# Reading a minibinder's interface with an archaeal nitroreductase

A phenylalanine projects from a helix of this archaeal nitroreductase, offering an aromatic face between charged neighbors. The enzyme is our target, and the binder is a helical miniprotein of 69 residues.

Target sequence: MRVLELARRRKTVRSFLPDKPPREDILKALKAAKEAPSGMNAQPWRFVVIDDDWLKGKIRELCEREEEKFYSRTKGDLMAWLNAKGFKPEKPFLSEAPYLILVFGHTRAPYWLQSTWIAVGYLLLALEELGLGTVTYTPPNPKPVEELLNVPQDYKLQTILPVGYPADPKPKYERKKLEEVVSFNGF

Starting binder sequence: MSVIEELLSLDLKNEEDFQKAIELFLSYMGSGENMKEAGRIFIKALRDGKAPYDKEFLRSFFSKFQFEN

This is the structural model for those sequences.
């Protein structure tokens, strides 16, 4: 089953080749994402594609400032543990990826949160089919990026997807066995 | 009640609640060897004032493990 193959293969990618995929491939993936179901067919998603280097750099800077606020509030063994596990305020993939796809939800629509993230799920598999890698990066505070892009108040940034040809050697994490997450006729 | 709300309901100075907080952390984050050490470090940091014991900080901390795959 093709969908199963894509779902098994797709992993989080935070490192990219410098080669820029054609804009056509980004649009192909978004054509799939926009076909997602939504509450009342409201289609409450908005996608902003950014490939301008200065703008990617600005978004990275704003996101890293918000990340730094979190790390400034930790001390001692917890800070050491976070550093040892690679949790850092730096997010180089936000400027190094050839593209960013910013995904917004229209907060006044019915089931807007659920609907928007269904579209993100479609987008992740479509990107995988095109041989493109990504991560669903959620900034700790979306407001600076929303302000930068003059986002209307009724829309809220849900995730930033850096997109490019994958160059991340980290393996996919294991998934639970099917029987741990599926049952018949009872919980 | 969210895991964050349940955690905030505990008194980490009380030894029984401290152990409950570690168990709650492990039930949410997974119980592997890696997470047992992380749980002790994290809950101790909250008790000892090395990290804020508030809703905003806990949300930010747990959000770092979203979509890690």
């Amino acid at each position: 089953m093709r969908v199963l193959e894509l779902a098994r293969r797709r992993k989080t990618v935070r490192s990219f080749l410098p080669d820029k995929p054609p804009r056509e491939d980004i649009l192909k993936a978004l054509k799939a994402a926009k076909e997602a179901p939504s509450g009342m067919n409201a289609q409450p998603w908005r996608f902003v594609v950014i490939d301008d280097d200065w703008l990617k750099g600005k978004i990275r800077e704003l996101c890293e400032r918000e990340e730094e606020k979190f790390y400034s509030r930790t001390k001692g063994d917890l800070m050491a543990w976070l550093n040892a596990k690679g949790f850092k305020p730096e997010k180089p993939f936000l400027s190094e990826a050839p593209y960013l796809i910013l995904v917004f939800g229209h907060t006044r629509a019915p089931y807007w949160l659920q609907s928007t993230w269904i579209a993100v799920g479609y987008l992740l598999l479509a990107l995988e089919e095109l041989g493109l890698g990504t991560v669903t990066y959620t900034p700790p505070n979306p407001k600076p990026v929303e302000e930068l892009l003059n986002v209307p108040q009724d829309y809220k940034l849900q995730t930033i997807l850096p997109v490019g040809y994958p160059a991340d050697p980290k393996p996919k994490y294991e998934r639970k066995k099917l029987e741990e997450v599926v049952s018949f006729n009872g919980f | 009640m969210s895991v964050i709300e349940e955690l905030l309901s505990l008194d980490l100075k009380n030894e029984e609640d401290f152990q409950k907080a570690i168990e709650l952390f492990l039930s949410y984050m997974g119980s592997g060897e890696n997470m047992k050490e992380a749980g002790r470090i994290f809950i101790k940091a909250l008790r000892d004032g090395k990290a804020p014991y508030d809703k905003e900080f806990l949300r930010s901390f747990f959000s770092k493990f979203q979509f890690e795959n």

All structures and shifts in binding here are computed, and none is confirmed by experiment.

That phenylalanine is the target's Phe70, and binder helix 4 lies against it. Binder helix 3 covers target Leu78 and Trp81, while the binder's tail reaches target Tyr173. Each variant is compared with the parent sequence, the best design up to that point.

## 1. A38Q+S60Y+E68K

The predicted verdict on A38Q+S60Y+E68K is that it destabilizes binding. In the parent sequence, Ala38 touches target Trp81, Ser60 touches target Phe70, and Glu68 pairs with target Arg14. Larger side chains may crowd the rings, and lysine may repel the arginine, but the variant cannot be placed reliably enough to tell.

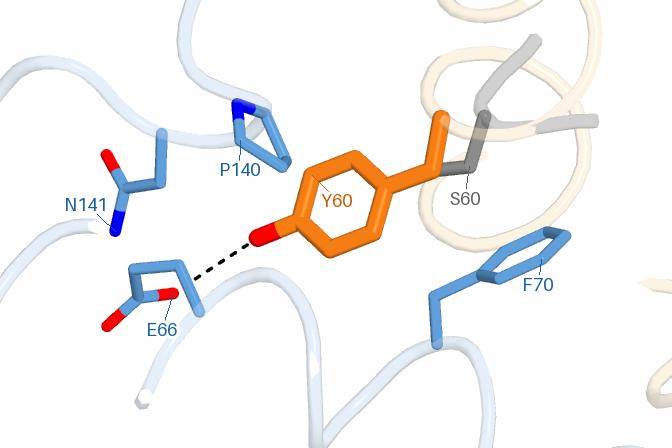
S60Y is shown near target Phe70 and Pro140, with the old side chain gray, the new one orange and target residues blue. Here and below, any dashes link polar atoms that lie close in one sampled model; some don't hold up in repeat predictions, and the text doesn't count them.

## 2. N34A+K64E

With N34A+K64E installed, the binder is expected to be inferior. Alanine cannot keep binder Asn34's hydrogen bond to target Lys85, and the second change reverses the charge that pairs binder Lys64 with target Glu67. Either could matter, and the new geometry is uncertain.

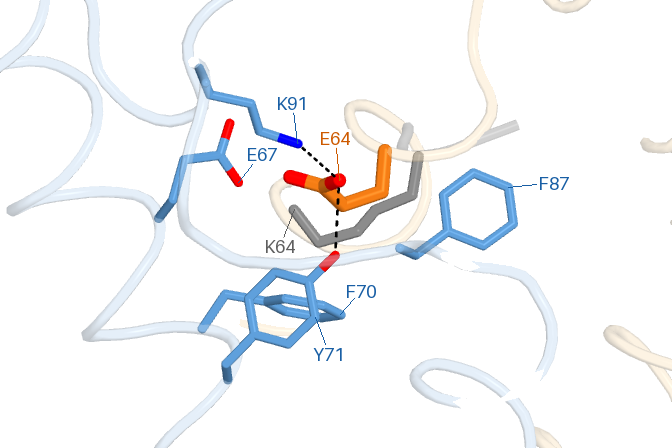
K64E is shown with target Glu67, Phe70 and Tyr71.

## 3. N34Q+F42D+N69L

N34Q+F42D+N69L likely binds far more loosely than the parent sequence, by prediction. Beforehand, binder Asn34 bonds to target Lys85, Phe42 rests on target Leu78, and Asn69 meets target Thr12 and Tyr173. A charged aspartate beside leucine is plausibly costly, though no dependable model shows this and the changes are not separated.

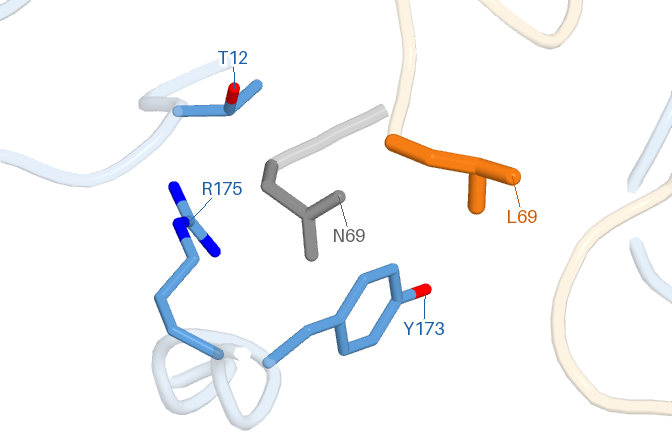
N69L, laid onto the earlier design's pose, appears with target Thr12, Tyr173 and Arg175.

## 4. P52D+E56Q+F61E

P52D+E56Q+F61E is computed to be strongly destabilizing for binding. In the parent sequence, Pro52 leans on target Arg73, Glu56 forms a salt bridge with it, and Phe61 meets target Phe70. The variant's placement is unclear, but neutralizing a charge pair and putting a carboxylate into an aromatic contact could both hurt.

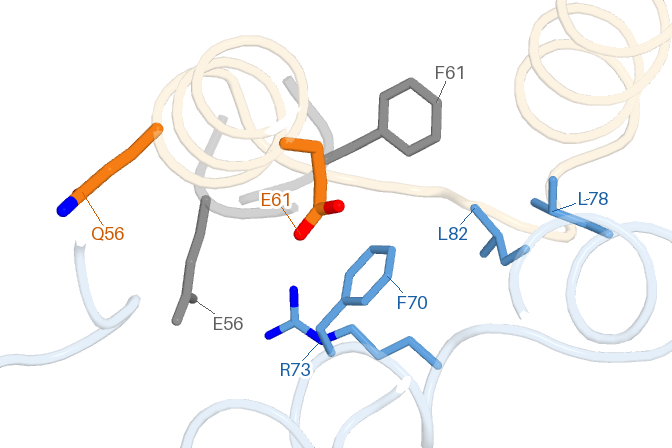
F61E and E56Q are shown with target Phe70, Arg73 and Leu78.

## 5. F61R+K64I

With F61R+K64I in place, the prediction is a far inferior binder. Both original side chains touch target Phe70, and binder Lys64 also pairs with target Glu67. The changes seem to add charge where the surface is oily and remove it where it has a partner, although no trustworthy pose confirms this.

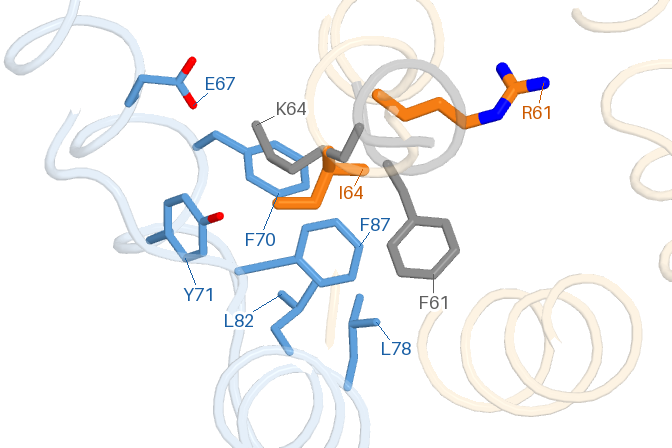
K64I and F61R appear with target Glu67, Phe70 and Phe87.

## 6. F57L

F57L is predicted to bind more loosely than the parent sequence. Binder Phe57 lies against target Phe70, Arg73 and Thr74. Leucine's position is unresolved, but since it is also hydrophobic, the loss suggests that the ring's size or flatness matters.

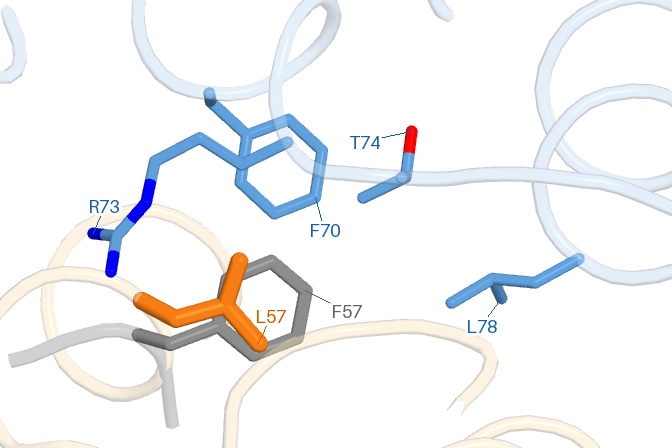
F57L is shown beside target Phe70, Arg73 and Thr74.

## 7. F57Y

For F57Y, the computed verdict is strongly stabilizing for binding. The binder's ring keeps its packing against target Phe70 and Arg73, and its new hydroxyl allows a hydrogen bond to target Thr74. Binder Asn69 also settles against target Thr12. Adding a polar bond while keeping the ring probably explains the gain, and this variant becomes the parent sequence.

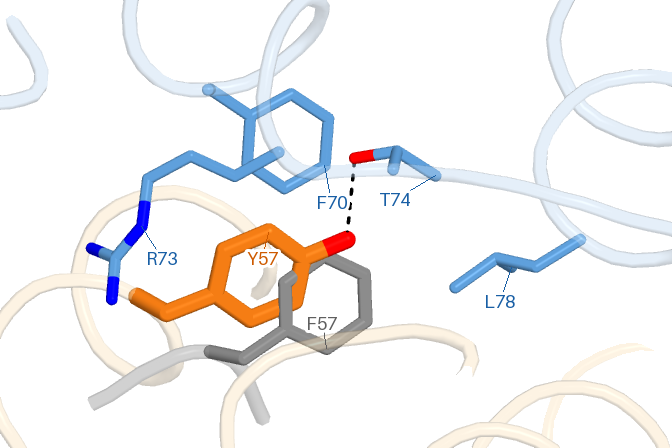
F57Y is shown beside target Phe70, Arg73 and Thr74.

## 8. F61L

With F61L installed, the binder is expected to be far inferior. Leucine still reaches target Phe70, but binder Asn34 loses target Lys85 and binder Phe42 loses target Leu78. The full ring may therefore help seat helix 3 as well as touch the target.

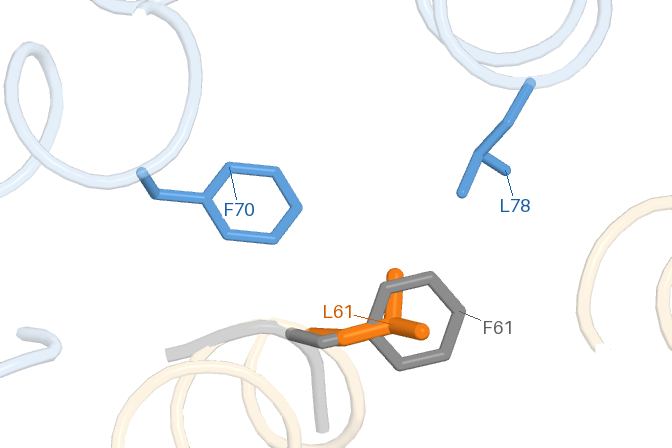
F61L appears with target Phe70 and Leu78.

## 9. N34E+K50E+S60A

N34E+K50E+S60A is modelled as tighter than the parent sequence. At binder position 34, a salt bridge replaces the hydrogen bond to target Lys85. Binder Glu50 keeps the backbone bond to target Lys75, and its charge may suit that neighbor better. Binder Ala60, a good helix former, retains target Phe70 and adds Pro140. The changes share the credit and are all carried forward.

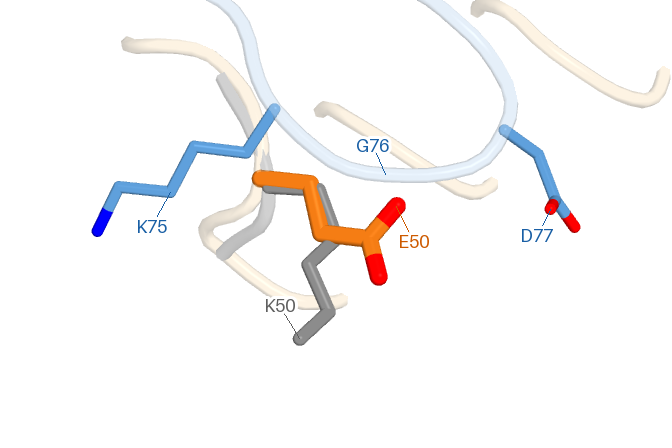
K50E is shown with target Lys75, Gly76 and Asp77.

## 10. A38L+E68A

The prediction for A38L+E68A is stabilized binding. Binder Leu38 offers target Trp81 more hydrophobic surface than alanine does, and binder Glu34 now touches that ring too. Binder position 68 trades its salt bridge with target Arg14 for packing against Tyr173. The added packing may outweigh the lost charge pair, and both changes join the parent sequence.

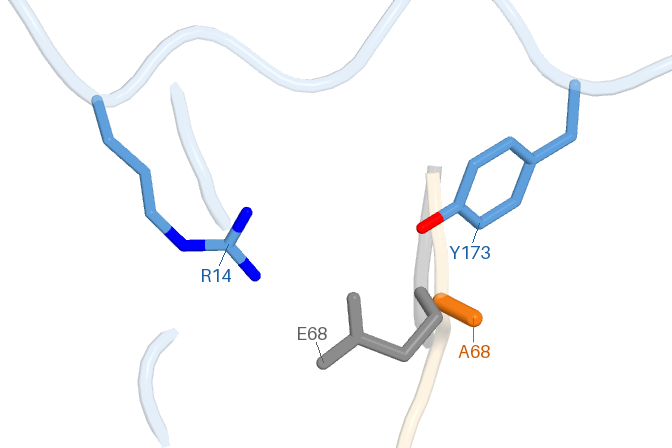
E68A appears with target Arg14 and Tyr173.

## 11. E34Y+Y57H

Installing E34Y+Y57H gives a far inferior binder in the prediction. Binder Tyr34 touches target Trp81 and Lys85 but cannot form the salt bridge. Binder His57 keeps target Phe70 while losing Arg73 and the bond to Thr74, perhaps because its smaller ring falls short.

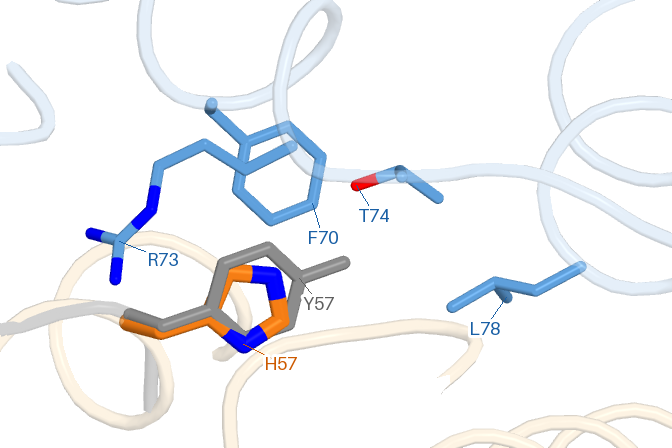
Y57H is shown with target Phe70, Arg73 and Thr74.

## 12. E37T+P52W+K64L

E37T+P52W+K64L is expected to bind much more loosely than the parent sequence. Binder position 37 lets go of target Trp81, while Trp52 stays on target Arg73. Binder Leu64 retains target Phe70 and Phe87 but loses Tyr71 and the bridge to Glu67, and binder Ser63 leaves target Thr138. Lysine seems suited to position 64 because it offers both a hydrocarbon stem and a charged tip.

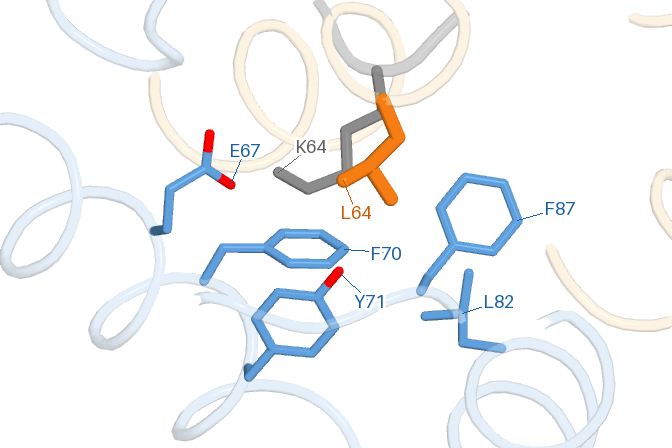
K64L appears among target Glu67, Phe70, Tyr71 and Phe87.

## 13. L38M+Y57Q+N69I

The modelled verdict on L38M+Y57Q+N69I is destabilizing for binding. Binder Met38 stays on target Trp81. Binder Gln57 gives up target Arg73 and Thr74, touching Lys69 and bonding to Phe70's backbone instead. Binder Ile69 keeps only target Tyr173, shedding asparagine's hydrogen bonds to target Thr12, Pro171 and Arg175. Other contacts shift both ways, so the cost cannot be assigned to one change.

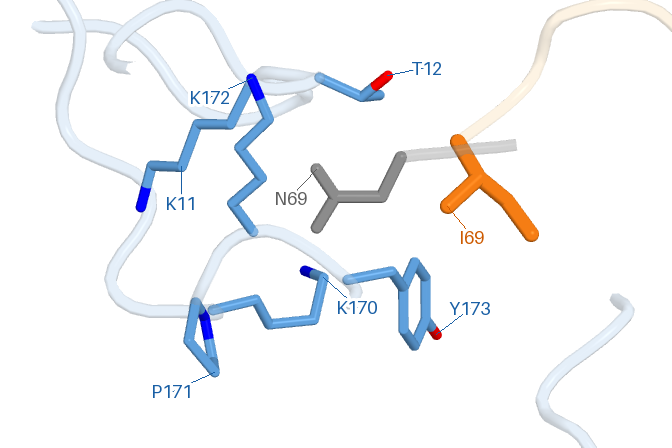
N69I is shown with target Thr12, Pro171, Lys172 and Tyr173.

## 14. Y57E+K64W

With Y57E+K64W installed, the binder is computed to be far inferior. Binder Glu57 gains a salt bridge to target Arg73 but loses Phe70 and Thr74. Binder Trp64 touches only target Tyr71, giving up Glu67, Phe70 and Phe87. The new charge pair apparently cannot repay these losses.

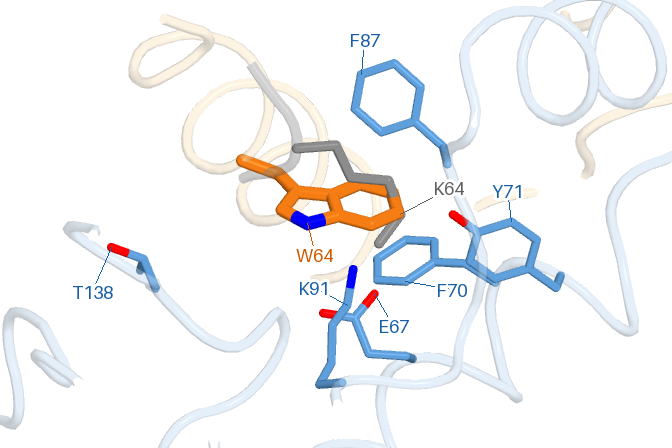
K64W appears with target Glu67, Phe70, Tyr71 and Phe87.

## 15. Y57I+F65M

Y57I+F65M is predicted to be much looser than the parent sequence. Binder Ile57 touches target Phe70 and Arg73 but has no hydroxyl for Thr74. Binder Met65 holds target Phe87 and loses Trp81. Among other shifts, binder Glu50 bonds to the backbone of target Asp77, bringing like charges close, which may add a penalty.

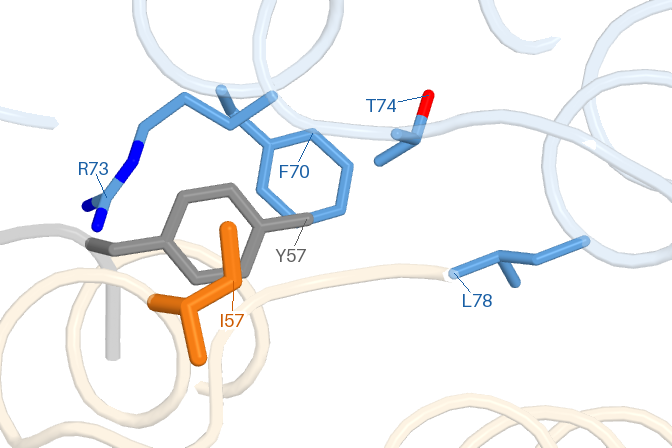
Y57I is shown beside target Phe70, Arg73 and Thr74.

## 16. Q19K

Q19K is computed to be roughly neutral for binding. On binder helix 2, neither glutamine nor lysine makes lasting contact with the target, which probably explains the indifference. The change is not kept.

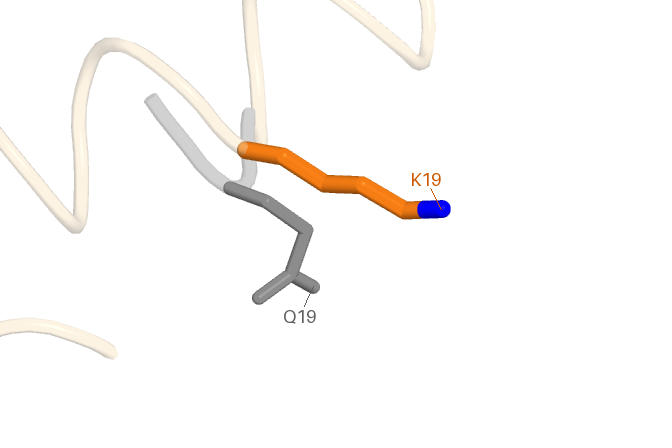
Q19K is shown with no target residue near enough to draw.

## 17. E50D+P52G+F61A

With E50D+P52G+F61A in place, a far inferior binder is expected. Binder Asp50 preserves the backbone bond to target Lys75, but Gly52 only grazes target Arg73 and may loosen the loop. Binder Ala61 still meets target Phe70, yet binder Phe65 loses target Phe87, and binder Ser63 and Gln66 lose target Thr138. As with F61L, a smaller residue at 61 may unsettle its neighbors.

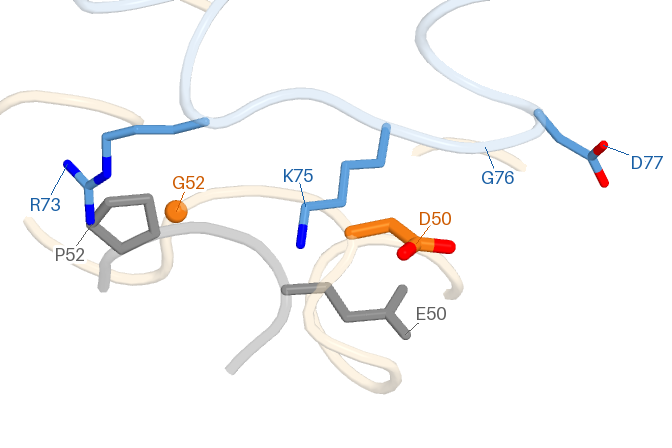
E50D and P52G appear with target Arg73, Lys75 and Asp77.

## What this target wants from a binder

The best design is variant 10, which carries N34E+A38L+K50E+F57Y+S60A+E68A and is predicted to bind far better than the start.

Final binder sequence: MSVIEELLSLDLKNEEDFQKAIELFLSYMGSGEEMKELGRIFIKALRDGEAPYDKEYLRAFFSKFQFAN

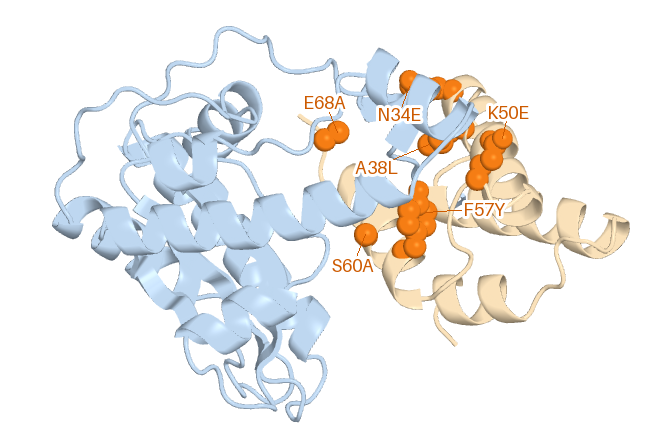
The final complex shows the target in pale blue and the binder in pale orange, with side chains that differ from the start as orange spheres.

Around target Phe70, the predictions favor an aromatic face on binder helix 4. Single changes give the clearest support to tyrosine at 57, which packs while bonding to target Thr74, and to phenylalanine at 61. Combined changes suggest keeping Lys64 opposite target Glu67, a small residue at 60, and Phe65 against target Trp81 and Phe87.

On helix 3, the favored design covers target Leu78 and Trp81 with hydrophobic Leu38, Ile41 and Phe42, and sets Glu34 beside target Lys85. In the binder's loops, it keeps Pro52, the backbone bond at 50 and the hydrogen bonds of Asn69, though none of these is tested alone.

The predictions argue against shrinking the rings at binder positions 57 and 61, putting charge at 42 or 61, and removing the positive charge at 64.